The target is a DUF2187 domain-containing protein from the Bacillus cereus group, and the sequence used here may be just one domain of it. The binder is an antibody Fv. All structures and binding outcomes described here are computed predictions, not measurements.

Target sequence: MDHNTKVKLGDYVQFLYRKNSNLQLTGFVVNILQNTIVVDITEMVDIEVDDVRQVVKHGYYNKVVPTQIKNNAS

Starting antibody: VH: QVQLQQPGAELVKPGTSMKLSCKASGYTFTNYRMHWVKQRPGQGLEWIGMIIPQNGITKYNENFKSKATLTVDKSSSTAYMQFSSLTSEDSAVYYCVRTLNGFVSPDYALAYWGQGTTLTVSS VL: DIVLTQSPASLAVSLGQRATISCRASESLIFLDTNQLHWYQQKPGQPPKLLIFRASTLESGIPVRFSGSGSRTDFTLTINPVEADDVATYYCHQDLRYPATFGSGTKLEIK

The predicted pose of the binder on its target:
Amino acid sequence: MDHNTKVKLGDYVQFLYRKNSNLQLTGFVVNILQNTIVVDITEMVDIEVDDVRQVVKHGYYNKVVPTQIKNNAS
Amino acid sequence: QVQLQQPGAELVKPGTSMKLSCKASGYTFTNYRMHWVKQRPGQGLEWIGMIIPQNGITKYNENFKSKATLTVDKSSSTAYMQFSSLTSEDSAVYYCVRTLNGFVSPDYALAYWGQGTTLTVSS
Amino acid sequence: DIVLTQSPASLAVSLGQRATISCRASESLIFLDTNQLHWYQQKPGQPPKLLIFRASTLESGIPVRFSGSGSRTDFTLTINPVEADDVATYYCHQDLRYPATFGSGTKLEIK
Repeated sequence: MDHNTKVKLGDYVQFLYRKNSNLQLTGFVVNILQNTIVVDITEMVDIEVDDVRQVVKHGYYNKVVPTQIKNNAS
Repeated sequence: QVQLQQPGAELVKPGTSMKLSCKASGYTFTNYRMHWVKQRPGQGLEWIGMIIPQNGITKYNENFKSKATLTVDKSSSTAYMQFSSLTSEDSAVYYCVRTLNGFVSPDYALAYWGQGTTLTVSS
Repeated sequence: DIVLTQSPASLAVSLGQRATISCRASESLIFLDTNQLHWYQQKPGQPPKLLIFRASTLESGIPVRFSGSGSRTDFTLTINPVEADDVATYYCHQDLRYPATFGSGTKLEIK
């Protein structure tokens, strides 16, 4: 039984980059499809991945607690 | 009903810093991404960057990373762009722009535009 | 950076005729089954206005005489029939990769 049995829009996930399995990416879910999720990786900095979105198959990501996110407070 | 209110014009001297405002109304400010776009007189559009007010995530065009800082004030539903060390090359119209869909959407289409602030940097 | 090349730079069309504006991307804009390309209209003295998103989906309130087509790298905005209210500059825009980029614009005039 999967400990993270459901993912929702806005949840944070970690997964390996398809083109380089040495690169772990973190982002938040912006779409949930039958076999995949779409993840926005905008918050990743100083990486050589310019894609706005990644497609990840179910079973190939882990739900995570958000790391420190820079909040803009006045 | 969605409105993004920007000051019409700002006149500043070179070498100063400045903060442009974008007051949002007619929607839940934290639910949508905010983008900023530059347009020099008679020229095309250039993407500066974006901010997600809900979680503070920002992304910048490399050309603007050392020039601009994007922030928000959630309590007043206002987005800001802070300039550092202005030059005449910064003279342009600056738009704040809200996305069509909420921030957890795969779409970045730029649906709601402010009227723009005309910034003039002149000695 | 993804370069968007628009052609022509300017276009003069008679009222009632068809206008065709091209946008070519330096790489494919496909994400899954959608094209991450959008079209905007900017009338003199006004901010840009979203016309079409994801290459072919018409924004709410935009007249059906505007349409978008194309896929991958080649995209077209069609205005048919052209009306006087259509005098503007038209921009394409991609959000597939950072930084987001715009085409250089196509100015439409009535001849």

The site spans several target strands and loops, mixing hydrophobic residues (L9, F28, V30, V38, V52, V55) with charged ones (D40, D50, D51, R53). Residues are numbered sequentially along each chain, not by an antibody scheme.

## Mutant 1

The first mutant combines heavy-chain I51Y and S105P. I51, in CDR-H2, has no steady target contact, and S105, in CDR-H3, only grazes target V30.

Predicted affinity worsens, and no reliable pose emerges. Little direct contact is at stake, so the bulky tyrosine or the rigid proline may be distorting its loop.

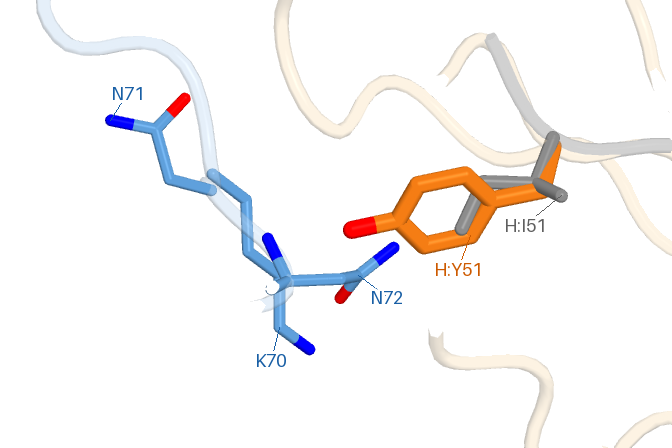
Heavy-chain I51Y laid onto the earlier pose near target K70, N71 and N72, with the old side chain gray, the new one orange and target residues blue. Throughout, dashed lines are the polar contacts of just the one model drawn; the description keeps to bonds found in a majority of the models.

## Mutant 2

Heavy-chain G56Q adds a side chain at a CDR-H2 position with no steady target contact.

The predicted binding verdict is steady. Q56 finds no partner either, which probably explains the indifference. Elsewhere, light-chain Q36 gains a hydrogen bond to target R53. The starting design stays.

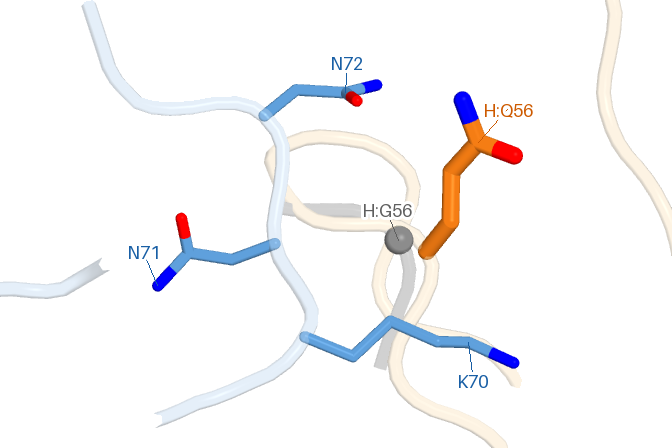
Heavy-chain G56Q with target K70, N71 and N72.

## Mutant 3

Heavy-chain R33K alters a CDR-H1 residue that forms a salt bridge with target D40. Light-chain L32E replaces a CDR-L1 leucine resting against target V55.

For this mutant, predicted affinity falls sharply, and the model cannot place the antibody with confidence. Lysine keeps the charge but lacks arginine's reach and paired hydrogen bonds, while glutamate puts a charge against a hydrophobic surface. Either could be responsible.

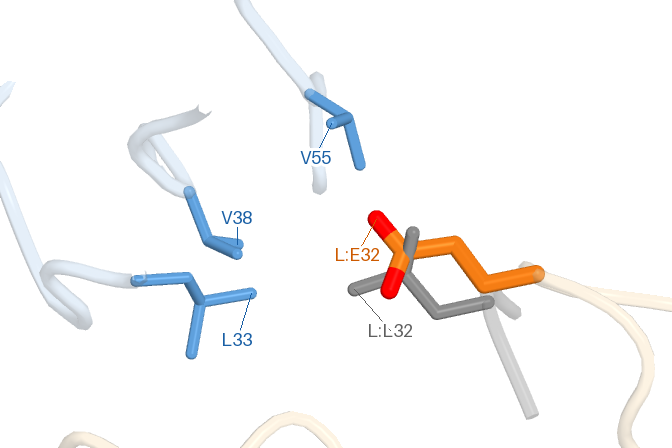
Light-chain L32E with target L33, V38 and V55.

## Mutant 4

Heavy-chain P106D changes a CDR-H3 proline that lies against target V30 and hydrogen-bonds through its backbone to target R53.

Predicted affinity improves. D106 keeps both interactions and adds contact and a hydrogen bond with target N31, a likely source of the gain. Light-chain Q36 also bonds to R53, while heavy-chain K59 and light-chain L96 lose hydrogen bonds to the backbones of target M44 and V52. This becomes the best design so far.

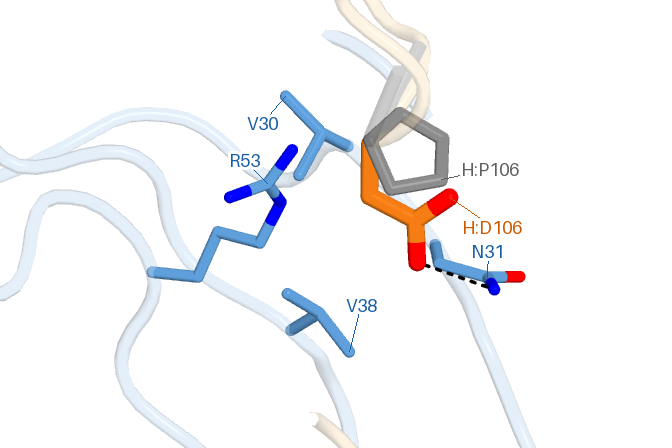
Heavy-chain P106D with target V30, N31, V38 and R53.

## Mutant 5

Heavy-chain M50D replaces a CDR-H2 methionine that brushes target T42.

The predicted verdict is much worse binding, with no dependable pose. This position is usually partly buried in antibodies, so a short, charged side chain probably fits poorly, however light the original contact.

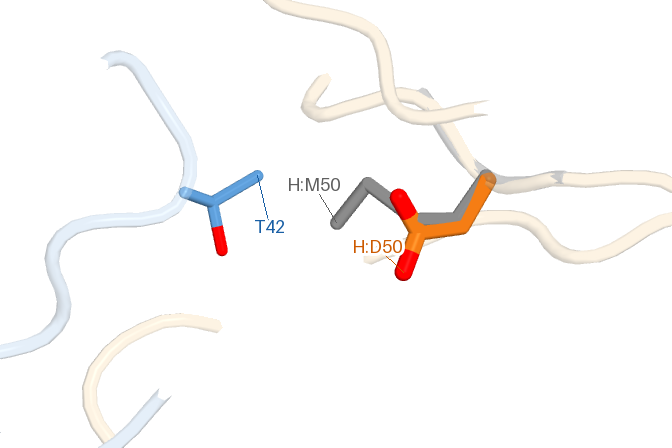
Heavy-chain M50D laid onto the earlier pose beside target T42.

## Mutant 6

Heavy-chain D106A removes the aspartate touching target V30 and N31. Light-chain D95E lengthens a CDR-L3 residue that holds target R53 by a salt bridge and a backbone hydrogen bond.

Relative to the best design so far, predicted affinity drops steeply, and the pose is uncertain. Alanine cannot supply the side-chain bond to N31, but neither could the original proline. The longer glutamate may also misalign the salt bridge, though the two effects cannot be separated.

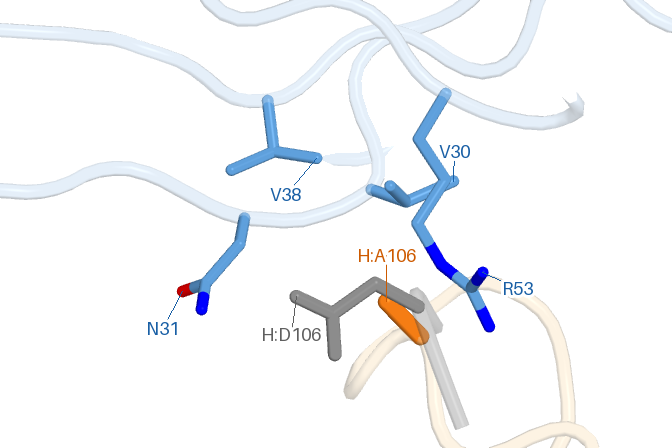
Heavy-chain D106A with target V30, N31, V38 and R53.

## Mutant 7

Heavy-chain V104Y enlarges a CDR-H3 residue nestled against target L9, G10 and F28.

Predicted affinity worsens. Tyrosine touches the same three residues, and light-chain L96 regains its backbone bond, but heavy-chain I57 loses contact with target T42. The ring may be too bulky for this patch.

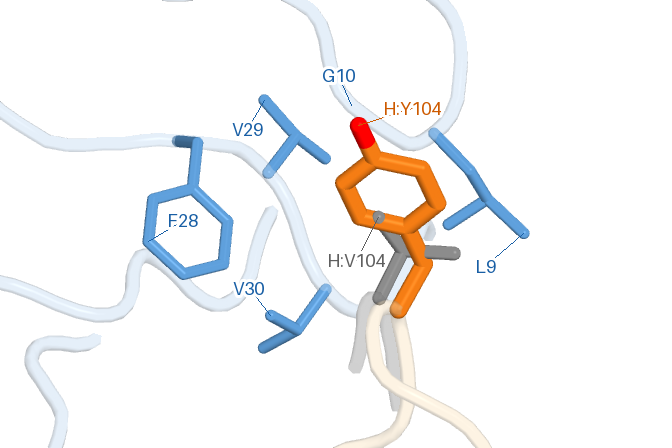
Heavy-chain V104Y with target L9, G10, F28, V29 and V30.

## Mutant 8

This mutant pairs heavy-chain G56D with light-chain I30L, in CDR-L1. Neither original residue touches the target consistently.

The binding prediction holds steady. The replacements make no lasting contact either, a likely reason for the tie, and they are not carried forward.

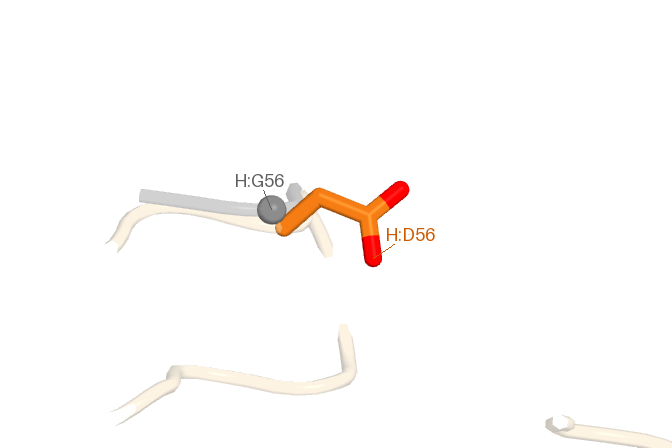
Heavy-chain G56D, with no target residue close enough to be drawn.

## Mutant 9

Light-chain F31N and Y98N replace two aromatics. F31 lies across target V38, R53 and V55. Y98 touches target T42 and V52, and hydrogen-bonds to T42 and the backbone of D50.

For this pair, predicted affinity falls a long way, and no convincing pose is found. Small, polar asparagines probably cannot cover the surface that the rings did, though their individual costs are unknown.

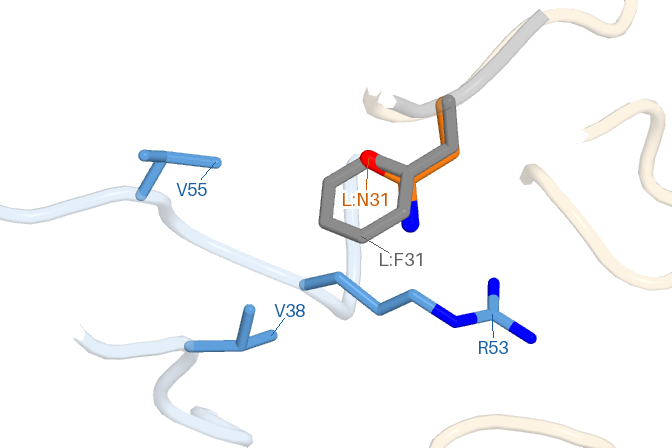
Light-chain F31N laid onto the earlier pose near target V38, R53 and V55.

## Mutant 10

The heavy chain takes N31E, G56D and V104L. Its N31, in CDR-H1, and G56 lack steady contacts, while V104 meets target L9, G10 and F28.

Predicted affinity worsens greatly, leaving no trustworthy pose. G56D was tolerated earlier, so suspicion falls on the other changes or the combination, but the contacts offer no explanation.

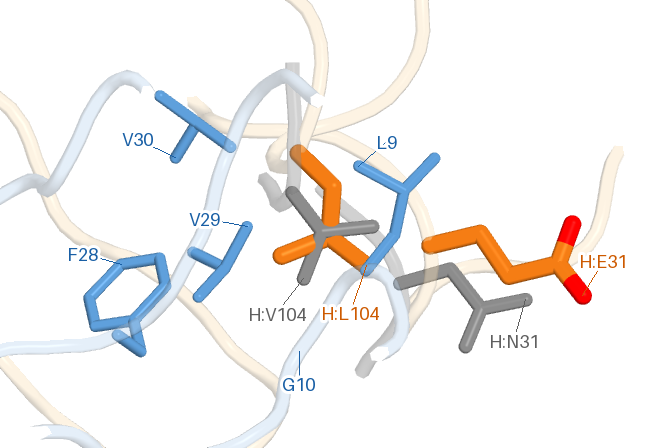
Heavy-chain V104L and N31E with target L9, G10, F28, V29 and V30.

## Mutant 11

Heavy-chain G56D and V104L now accompany heavy-chain N55I, which replaces a CDR-H2 residue hydrogen-bonded to target Y12.

The predicted verdict is far weaker binding, again without a secure pose. Isoleucine cannot make that bond, and its branched side chain may strain the loop. With three changes together, the cause stays open.

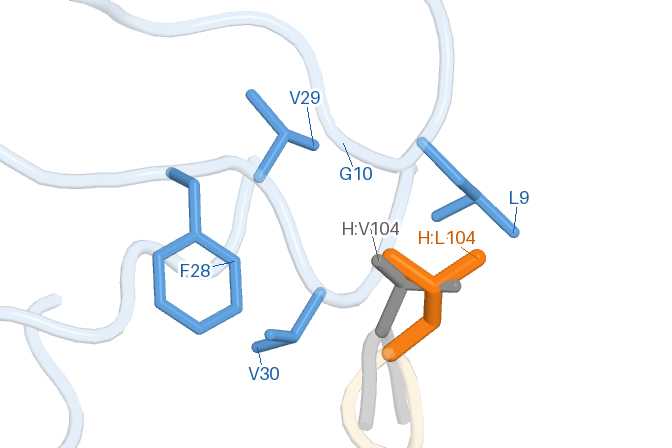
Heavy-chain V104L laid onto the earlier pose near target L9, G10, F28, V29 and V30.

## Mutant 12

Heavy-chain G56D joins light-chain T57N, in CDR-L2, and A100W, in CDR-L3. None of the original residues has a steady target contact.

For this mutant, predicted affinity rises. The new residues make no steady contact either. Heavy-chain I57 loses target T42, and light-chain R54 approaches the like-charged target R53, so the contacts do not explain the gain. An indirect effect on loop shape or chain pairing is possible. All three changes enter the best design so far.

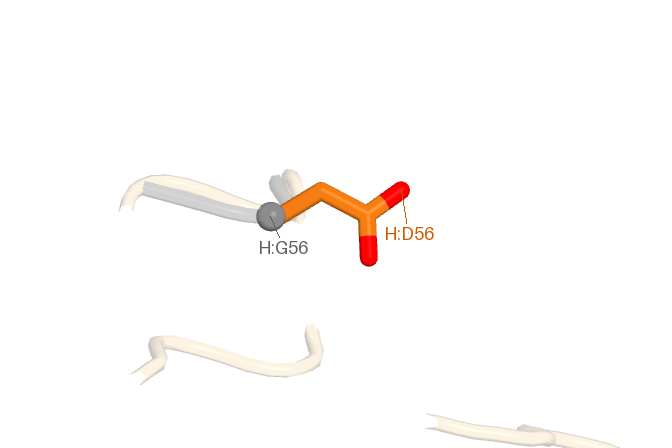
Heavy-chain G56D, with no target residue near enough to be shown.

## Mutant 13

Heavy-chain K59R changes a CDR-H2 residue resting on target T42. Light-chain F31K replaces the ring covering target V38, R53 and V55.

Predicted affinity worsens severely, and the pose cannot be settled. Lysine would place a positive charge beside R53 and give up aromatic packing, a plausible cause, although K59R may contribute.

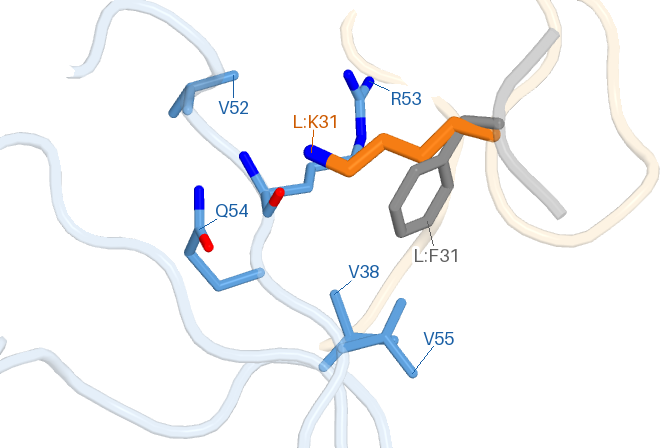
Light-chain F31K laid onto the earlier pose near target V38, V52, R53, Q54 and V55.

## Mutant 14

Heavy-chain V104G removes the side chain against target L9, G10 and F28. Light-chain D95N neutralizes the salt-bridge partner of target R53.

The predicted binding verdict is much worse. G104 only skims target L9 and V30, and N95 keeps the backbone bond but loses the salt bridge. Heavy-chain I52 and N55 also trade target F28 and Y12 for E43. Lost hydrophobic packing and lost charge pairing probably both matter.

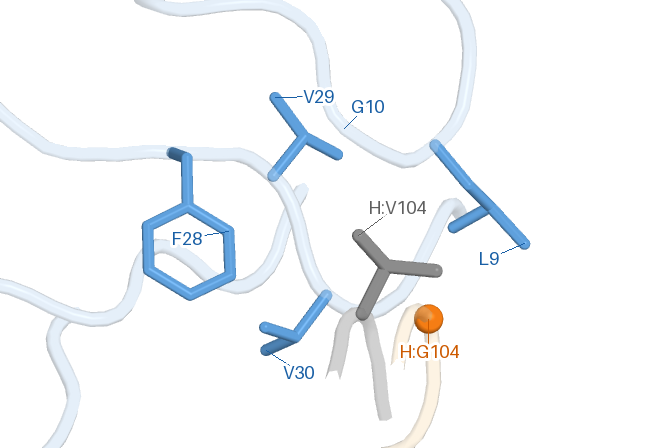
Heavy-chain V104G with target L9, G10, F28, V29 and V30.

## Mutant 15

Heavy-chain V104L is paired with D107L in the same loop. V104 contacts target L9, G10 and F28, whereas D107 has no steady partner.

Against the best design so far, predicted affinity rises, and both changes are kept. L104 touches the same three residues, perhaps filling the patch better than valine without tyrosine's bulk. L107 makes no steady contact but could help indirectly, so neither earns sole credit.

Heavy-chain N55 loses its bond to target Y12, which suggests that bond is dispensable. V104L also appeared in mutants 10 and 11, so its companions, or the different background, probably explain those losses.

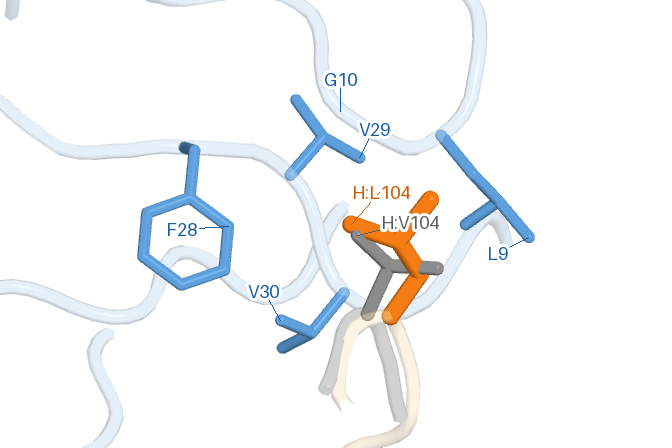
Heavy-chain V104L with target L9, G10, F28, V29 and V30.

## Mutant 16

Heavy-chain D56T and T58L alter CDR-H2 residues without steady contacts. Light-chain L96M changes a CDR-L3 residue bonded backbone to backbone with target V52.

Predicted affinity is maintained. T56 stays out of contact, L58 grazes target T42, and heavy-chain I57 gains target F28. M96 preserves the backbone bond, which needs no particular side chain. The changes are not kept.

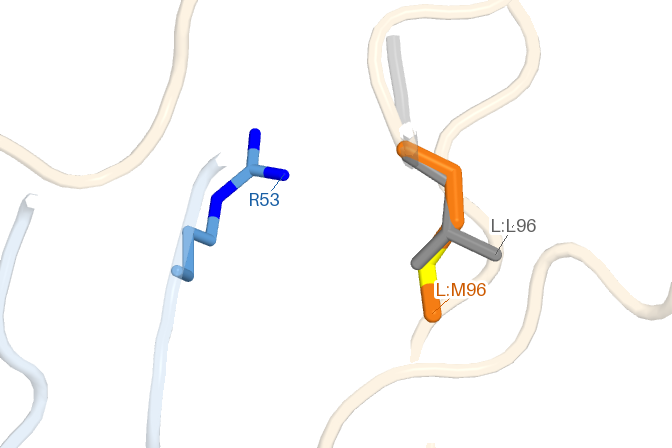
Light-chain L96M with target R53.

## Mutant 17

Heavy-chain N55G removes a side chain that now just brushes target Y12. Light-chain F31L replaces the ring lying on target V38, R53, Q54 and V55.

The predicted verdict is far poorer binding. The pose shifts, neither new residue holds a steady contact, and heavy-chain M50 loses target T42. Hydrophobicity alone may be insufficient at light-chain position 31, though glycine could also loosen CDR-H2.

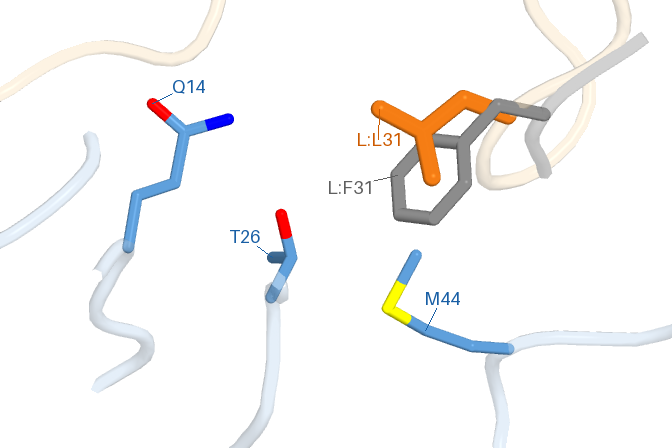
Light-chain F31L, with the old binder laid onto the new pose, near target Q14, T26 and M44.

## Mutant 18

Heavy-chain S105V changes the serine grazing target V30, and light-chain L96K changes the residue backbone-bonded to target V52.

For this mutant, predicted affinity falls. Both contacts persist, and heavy-chain K59 gains a bond to the backbone of target T42, so the contacts leave the decline unexplained. Repulsion between K96 and nearby target R53 is one possibility.

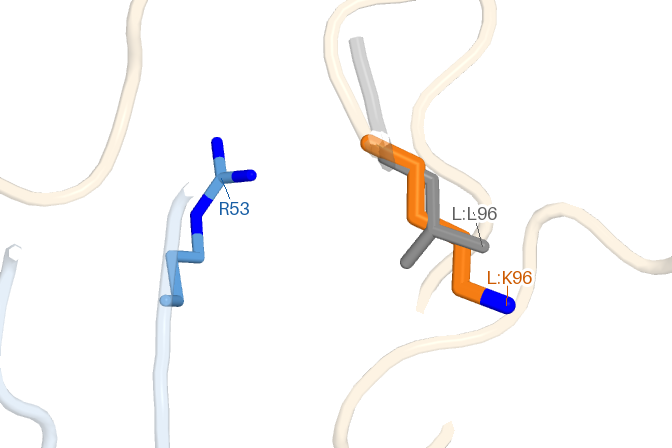
Light-chain L96K with target R53.

## What the predictions favor

The best design overall is mutant 15, carrying heavy-chain G56D, V104L, P106D and D107L with light-chain T57N and A100W. It is predicted to bind far better than the starting antibody, with a confidently modelled interface.

Final antibody: VH: QVQLQQPGAELVKPGTSMKLSCKASGYTFTNYRMHWVKQRPGQGLEWIGMIIPQNDITKYNENFKSKATLTVDKSSSTAYMQFSSLTSEDSAVYYCVRTLNGFLSDLYALAYWGQGTTLTVSS VL: DIVLTQSPASLAVSLGQRATISCRASESLIFLDTNQLHWYQQKPGQPPKLLIFRASNLESGIPVRFSGSGSRTDFTLTINPVEADDVATYYCHQDLRYPWTFGSGTKLEIK

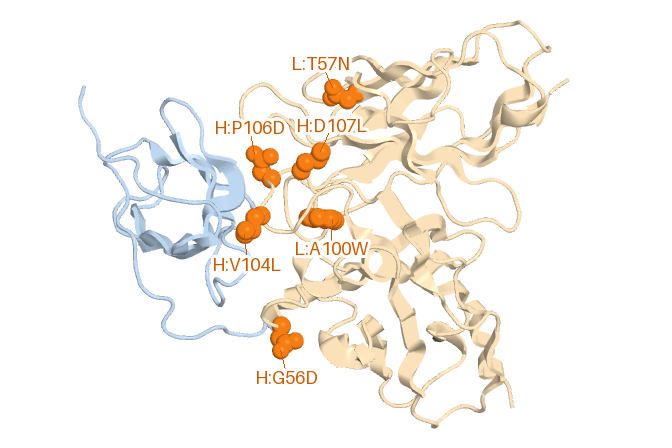
The final complex, with the target pale blue, the binder pale orange and side chains that differ from the start as orange spheres.

On the heavy chain, the predictions favor a medium-sized aliphatic residue at 104 against target L9, G10 and F28, with I52 and F103 also covering F28. Aspartate at 106, the only gain isolated by a single change, reaches target N31. R33 and Y108 engage target D40.

On the light chain, they favor keeping the aromatics F31 and Y98, hydrophobic L32 against target V55, and the salt bridges from D95 to target R53 and from R97 to target D51. Support for these comes from paired changes or modelled contacts alone.

The predictions argue against aspartate at heavy-chain 50 and tyrosine at heavy-chain 104. More tentatively, they discourage glycine at heavy-chain 104, any replacement of light-chain F31, and added positive charge near target R53. Heavy-chain 56, which stays clear of the target, tolerates varied side chains.